The target is an HTH arsR-type domain-containing protein from Heyndrickxia sporothermodurans.

Target sequence: MQMNKIVEFHKALGDLTRVRIIALLQQGPLHGQAIAGKLGLKPPTITHHMAKLREVGLIRERRDKNTIYFSLNEKILEGSAMAILSVGGIVKSSMKTK

Starting minibinder sequence: SKEEYIEVVRLYYKLLAEANGMTEAAEEIGEVYVNLFRKKGYFELLEEKGISLEELVEILAIMNEKMISLRDAMEEYLN

Modelled complex:
């Protein structure tokens, strides 16, 4: 696991729109127009967000005739390096008292 | 119970996201990971193995520190 990939993964999850895209794709593959429609976003905005998710491996693309479908790479999501080494003890302590 | 496991997972990932500066997205990140665990059948697995809520927090820490699956983290914790 490369450090720069971990940093880019955290940046990808630091945007509410991208996390909502991930949540949509948890329900199944969608093409870009469907994602844009469900989130009320313009095509260039969706293209930007999908590029960011692609760079960190969180989405896969599959061409079906004239349509590109996006699907979630759940292995990457499950194996995320959400910076637990720096703050993991704090999270456990907070859950224990709360 | 599965509902208790769900709330622990939701809170764990929400707090982890907040600790990493993802404050705006933290609630949704918690829900994303609950959905992942639900789809993978992890809540049923935790219930089958009799994992306590405190043990679950330890297993989640291993999972995220080592970037491995819940199943592998559970094996490491139990061994």
């Amino acid at each position: 696991m490369q450090m720069n990939k971990i940093v880019e993964f955290h940046k990808a999850l630091g945007d509410l729109t991208r996390v909502r895209i991930i949540a949509l794709l948890q329900q199944g593959p969608l093409h870009g127009q469907a994602i844009a429609g469900k989130l009320g976003l313009k095509p260039p905005t969706i293209t930007h967000h999908m590029a960011k998710l692609r760079e960190v491996g969180l989405i896969r693309e599959r061409r079906d005739k004239n349509t590109i479908y996006f699907s979630l790479n759940e292995k990457i999501l499950e194996g995320s390096a959400m910076a637990i080494l720096s703050v993991g003890g704090i999270v456990k302590s907070s859950m224990k008292t709360k | 119970s599965k509902e208790e496991y769900i709330e622990v997972v939701r809170l764990y990932y929400k707090l982890l996201a907040e600790a990493n500066g993802m404050t705006e997205a933290a609630e949704e990140i918690g829900e994303v990971y609950v959905n992942l665990f639900r789809k993978k059948g992890y809540f049923e697995l935790l219930e089958e193995k009799g994992i306590s809520l405190e043990e679950l927090v330890e297993i989640l820490a291993i999972m995220n520190e080592k970037m491995i699956s819940l199943r592998d983290a559970m094996e490491e914790y139990l061994n």

All structures and outcomes described here are computed predictions, and none has been checked by experiment.

With glutamate in place of Leu15 in the binder's first helix, predicted affinity rises. The leucine rests against the target's Met95; glutamate keeps that contact and adds a hydrogen bond to the target's Ser94. The site seems to suit a long side chain with a polar tip, and this variant becomes the running best.

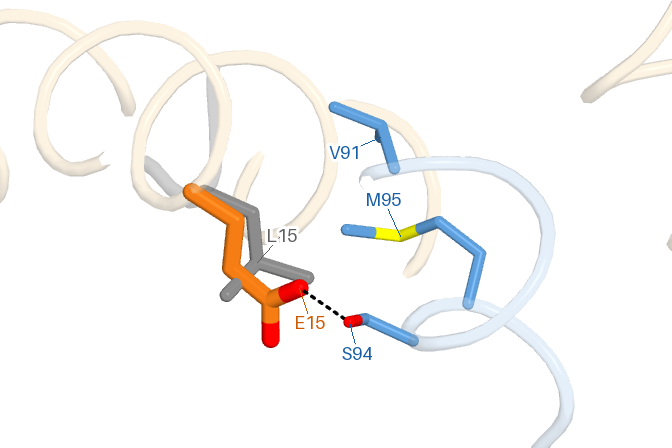
Glutamate in place of Leu15 near the target's Val91, Ser94 and Met95, with the old side chain gray, the new one orange and target residues blue. Throughout, dashed lines are the polar contacts of just the one model drawn; the text goes by what most predictions agree on, which may be fewer bonds.

Lysine in place of the binder's Met22 lowers predicted affinity. From its loop, the methionine lies against the target's His10, Leu13, Gly14 and Leu85. The lysine variant has no reliably modelled pose, but a charge would plausibly be costly on this largely nonpolar patch. Methionine stays.

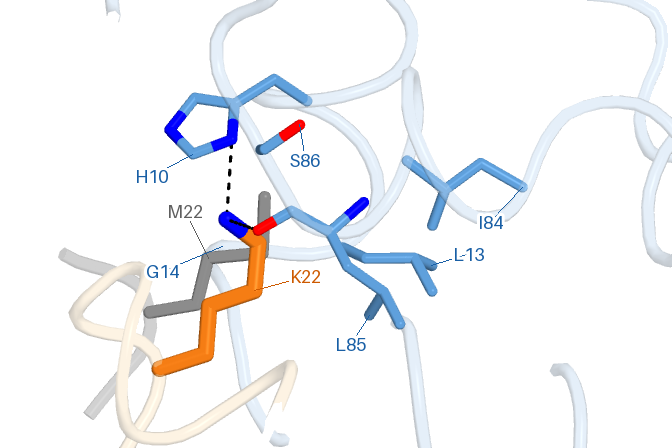
Lysine in place of Met22, with the target's His10, Leu13, Gly14 and Leu85.

Predicted affinity rises with asparagine in place of Leu16 in the binder's first helix. Leucine touches the target's Met82 and Ser86, whereas asparagine settles against Ala83 in the same loop. No new hydrogen bond accounts for the gain, although a smaller, polar residue may fit more easily here. Asn16 joins the running best.

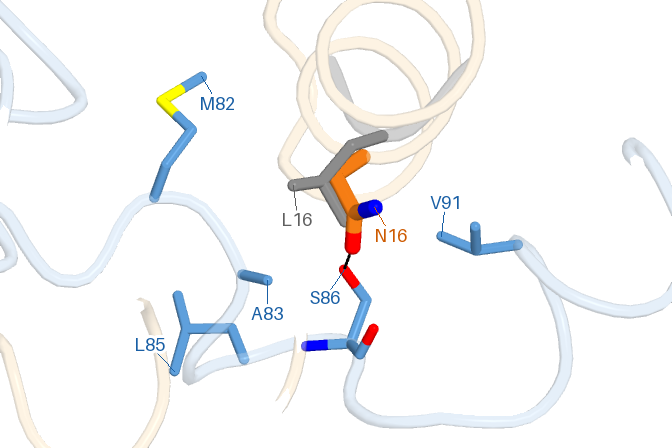
Asparagine in place of Leu16, beside the target's Met82, Ala83 and Ser86.

Valine in place of Tyr33, in the binder's second helix, brings a fall in predicted affinity. Tyrosine lies against the target's Leu77 and hydrogen-bonds to its backbone, while valine only grazes the target's Ala81. The binder's Leu36 also loses contact with the target's Glu74 and Glu78, and its Leu70 loses a backbone hydrogen bond to Glu78. The ring's reach and hydroxyl appear to steady this whole region, so tyrosine is kept.

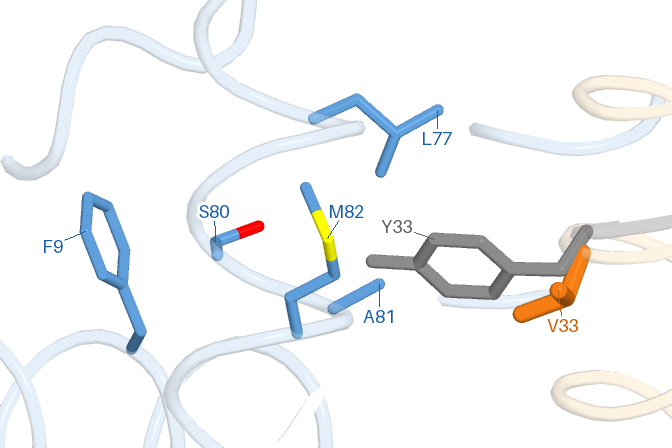
Valine in place of Tyr33, with the target's Leu77, Ser80, Ala81 and Met82.

Arginine in place of Tyr42, in the binder's third helix, leaves predicted affinity about level. A salt bridge to the target's Glu78 replaces tyrosine's hydrogen bond and packing with that residue. The binder's Leu70 loses its backbone bond to Glu78, while contacts appear elsewhere, including a hydrogen bond from its Tyr33 to the target's Ala81 backbone. Gains and losses seem to cancel, and the running best is unchanged.

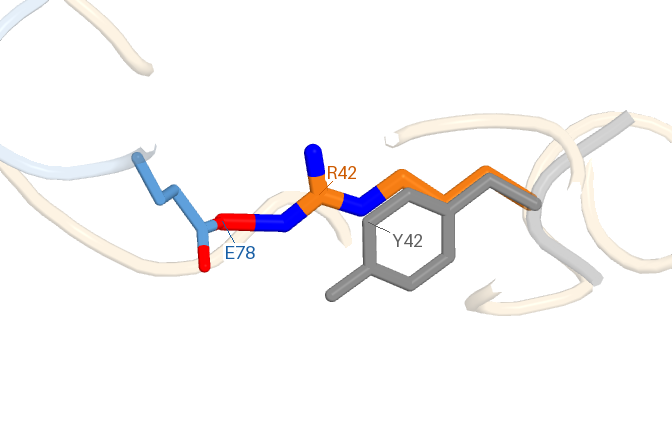
Arginine in place of Tyr42, next to the target's Glu78.

With phenylalanine in place of the binder's Val32, predicted affinity falls sharply. This second-helix valine nestles among the target's Ile22, Ala23, Gln26 and Leu77, and forms a backbone hydrogen bond with Gln26. No dependable pose emerges for the variant. The likely reason is that a hollow fitted to valine cannot hold an aromatic ring, and the change is dropped.

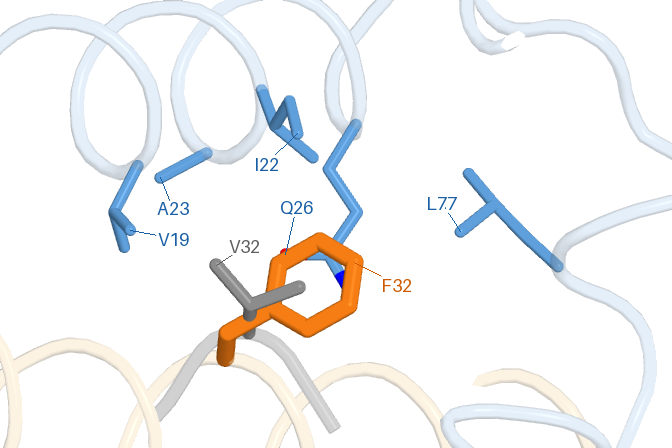
Phenylalanine in place of Val32, among the target's Ile22, Ala23, Gln26 and Leu77.

Histidine in place of the binder's Tyr13 reduces predicted affinity. The first-helix tyrosine leans on the target's Met82, which histidine hardly reaches. A smaller, more polar ring probably covers the methionine less well, and Tyr13 remains.

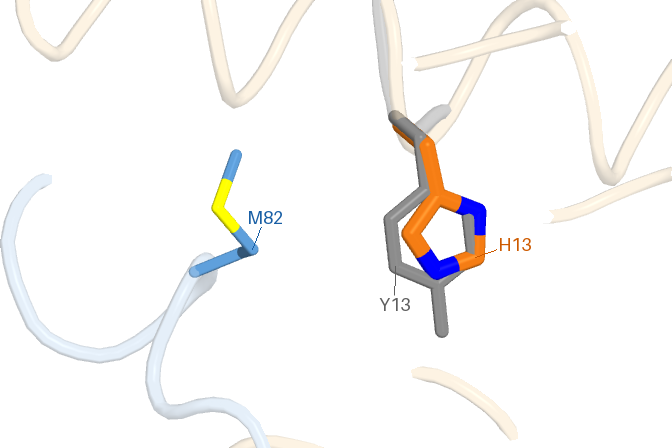
Histidine in place of Tyr13, beside the target's Met82.

Predicted affinity falls with phenylalanine in place of the binder's Met22. In the running best, methionine touches the target's His10, Leu13, Gly14 and Met82. The ring keeps His10 and Gly14 but loses the hydrophobic Leu13 and Met82, though the binder's Asn64 picks up a contact with the latter. Together with the lysine result, this suggests a need for a side chain both nonpolar and flexible. Methionine is retained.

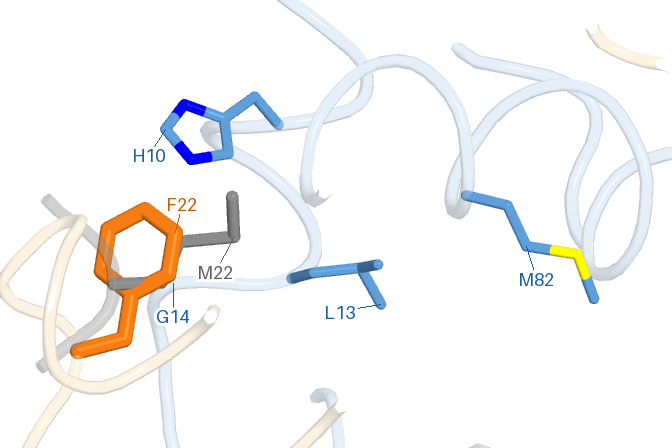
Phenylalanine in place of Met22, with the target's His10, Leu13, Gly14 and Met82.

Arginine in place of the binder's Glu15 makes little difference to predicted affinity. The hydrogen bond to the target's Ser94 disappears and arginine merely brushes its Val91, while the binder's Leu11 gains contact with the target's Met95. Since either charge serves, the earlier gain over leucine may owe more to polarity than to that particular bond. Glu15 stays.

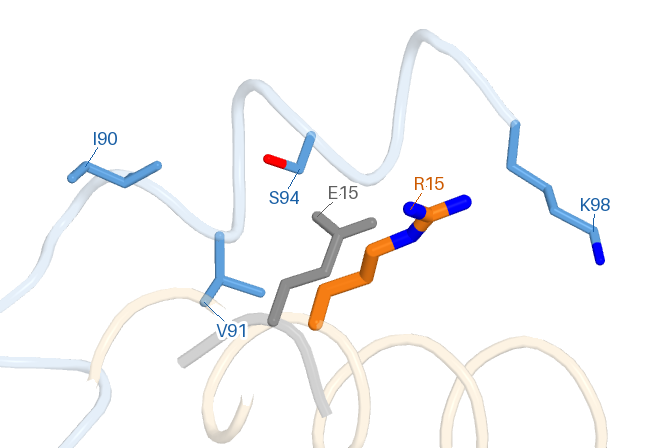
Arginine in place of Glu15, near the target's Val91, Ser94 and Lys98.

Tryptophan in place of Ala25, in the binder's second helix, causes a large fall in predicted affinity. Alanine sits against the target's Val19. Tryptophan spreads over the target's Gly14, Asp15, Leu16 and Val19 and hydrogen-bonds to the Leu13 backbone. Farther along the helix, however, the binder's Glu28 loses the target's Val19, and its Asn35 loses a hydrogen bond to the target's Gln26. The bulky ring probably props the helix away from its seat, and alanine is kept.

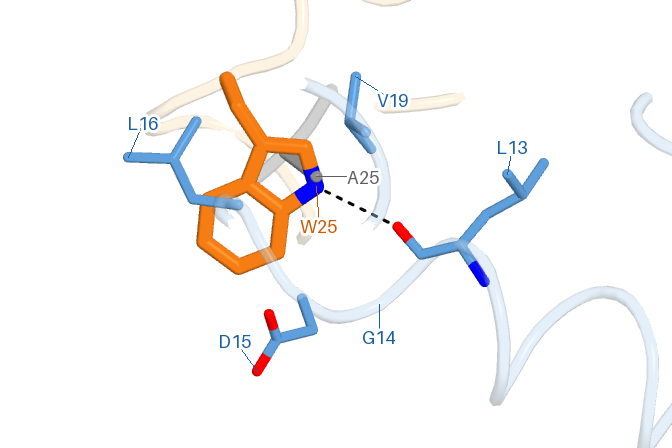
Tryptophan in place of Ala25, with the target's Leu13, Gly14, Asp15, Leu16 and Val19.

Predicted affinity holds steady with aspartate in place of Glu28, in the same binder helix. Glutamate lies along the target's Val19 and Arg20; the shorter acid touches the target's Leu16 and forms a salt bridge with Arg20. The ion pair apparently just makes up for the packing given up, and the running best keeps glutamate.

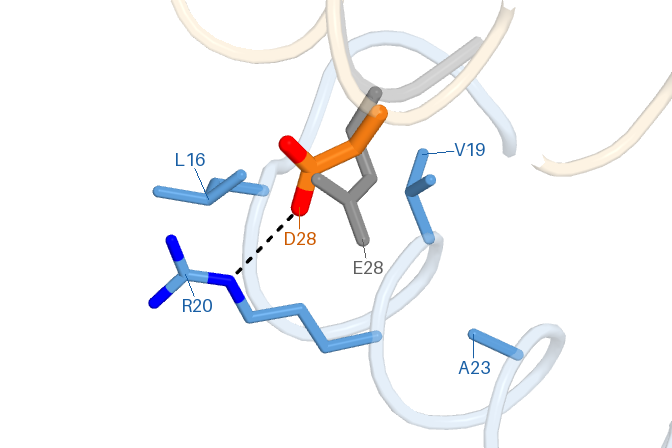
Aspartate in place of Glu28, near the target's Leu16, Val19 and Arg20.

Arginine in place of Met63, in the binder's fourth helix, lowers predicted affinity. Methionine rests against the target's Glu78. Arginine hydrogen-bonds to that residue's backbone without forming a salt bridge, and the binder's Leu70 loses its own bond to Glu78. Trading nonpolar packing for an unpaired charge may be the cost, and the change is set aside.

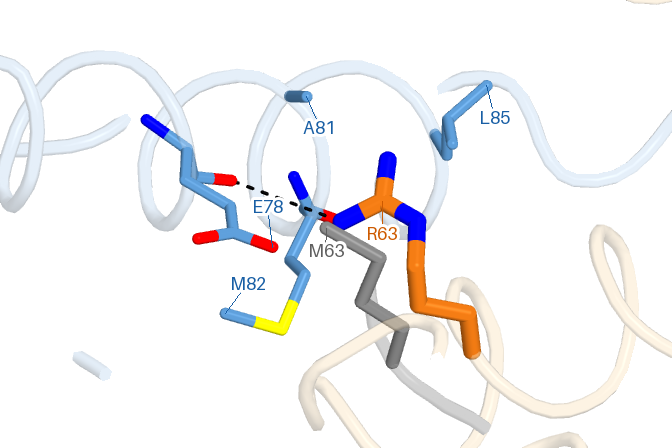
Arginine in place of Met63, with the target's Glu78, Ala81 and Met82.

With leucine in place of both Tyr13 and Ala25 in the binder, predicted affinity falls steeply. Position 13 moves from the target's Met82 to Leu85, and position 25 from the target's Val19 to Gly14, Asp15 and Leu16. The binder shifts as a whole, making new contacts elsewhere but pulling its Met22 off the target's Gly14. The effects cannot be separated, although lost cover on Met82 and crowding at position 25 would both agree with earlier variants. Neither change is kept.

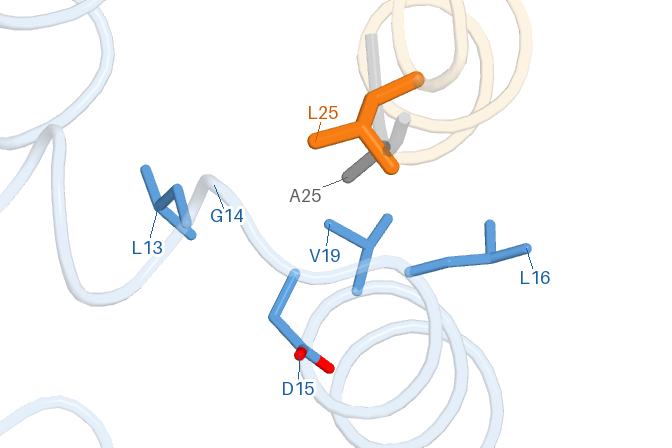
Leucine in place of Ala25, one of the paired changes, with the target's Gly14, Asp15, Leu16 and Val19.

Phenylalanine in place of Leu70, in the binder's fifth helix, raises predicted affinity. Both residues make the same backbone hydrogen bond with the target's Glu78, and the new contact lies elsewhere, between the binder's Met67 and the target's Ile6. The ring may act indirectly by adjusting the binder's own packing, though the contacts do not establish this. The variant becomes the running best.

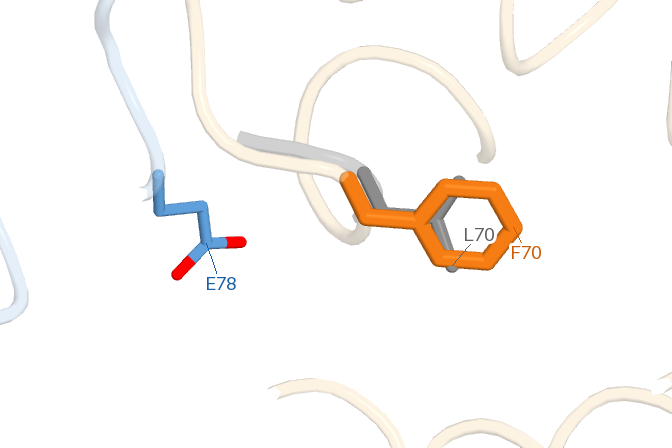
Phenylalanine in place of Leu70, near the target's Glu78.

Predicted affinity falls when the binder carries glutamine in place of Asn35 and leucine in place of Asn64. In the second helix, Asn35 hydrogen-bonds to the target's Gln26, which glutamine scarcely touches. In the fourth, Asn64 bonds to the target's Met82 backbone and touches Ala83, whereas leucine only rests against Met82. The binder's Met63 also leaves the target's Glu78, while its Asn20 gains the target's His10. The lost hydrogen bonds are a plausible cause, but neither change is isolated. Both asparagines stay.

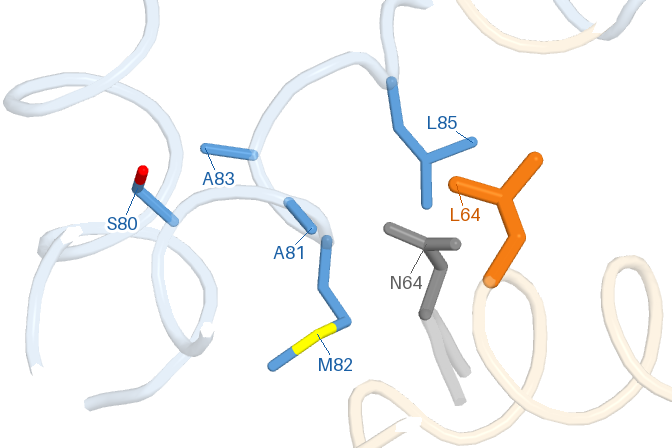
Leucine in place of Asn64, one of the paired changes, with the target's Ala81, Met82 and Ala83.

Glycine in place of Ser1 and lysine in place of Leu53 together raise the binder's predicted affinity. Neither position, one at the chain's start and the other in the fourth helix, has a lasting contact with the target before or after. The interface therefore offers no explanation, and neither change can take the credit alone. Both are carried forward.

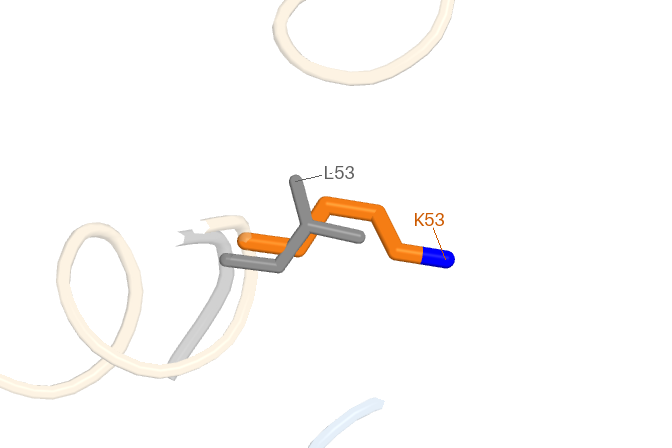
Lysine in place of Leu53, one of the paired changes, with no target residue near enough to be drawn.

This variant is the best overall. It carries Gly1, Glu15, Asn16, Lys53 and Phe70, its interface is modelled with confidence, and its predicted affinity is far above that of the starting design.

Final sequence: GKEEYIEVVRLYYKENAEANGMTEAAEEIGEVYVNLFRKKGYFELLEEKGISKEELVEILAIMNEKMISFRDAMEEYLN

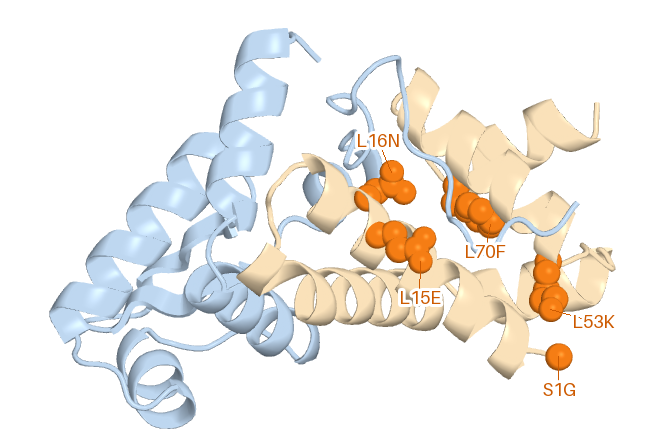
The whole final complex, with the target pale blue, the binder pale orange and side chains that differ from the start as orange spheres.

Against this target, the predictions favor a closely seated second helix in the binder: a small residue at 25 against the target's Val19, a compact hydrophobic one at 32 among the target's Ile22, Ala23, Gln26 and Leu77, and tyrosine at 33 to reach the Leu77 backbone. Beside that helix, the binder's flexible Met22 covers the target's His10, Leu13 and Gly14, and its Tyr13 covers the target's Met82.

Around this core, the models favor polar residues at binder positions 15 and 16, and accept either acid at 28, facing the target's Arg20. The binder's Lys39 and Lys40 pair with the target's Glu74 and Glu78, though neither lysine is varied. Glu78 is also met by tyrosine or arginine at binder position 42, methionine at 63 and the backbone at 70, where phenylalanine is preferred to leucine. The asparagines at 35 and 64 appear worth keeping, on the evidence of a joint change.

The predictions argue most strongly against bulk at binder positions 25 and 32, and also against a charge or rigid ring at 22, smaller replacements for the tyrosines at 13 and 33, and arginine at 63. An added hydrogen bond or salt bridge is not expected to help when it costs the close fit already in place.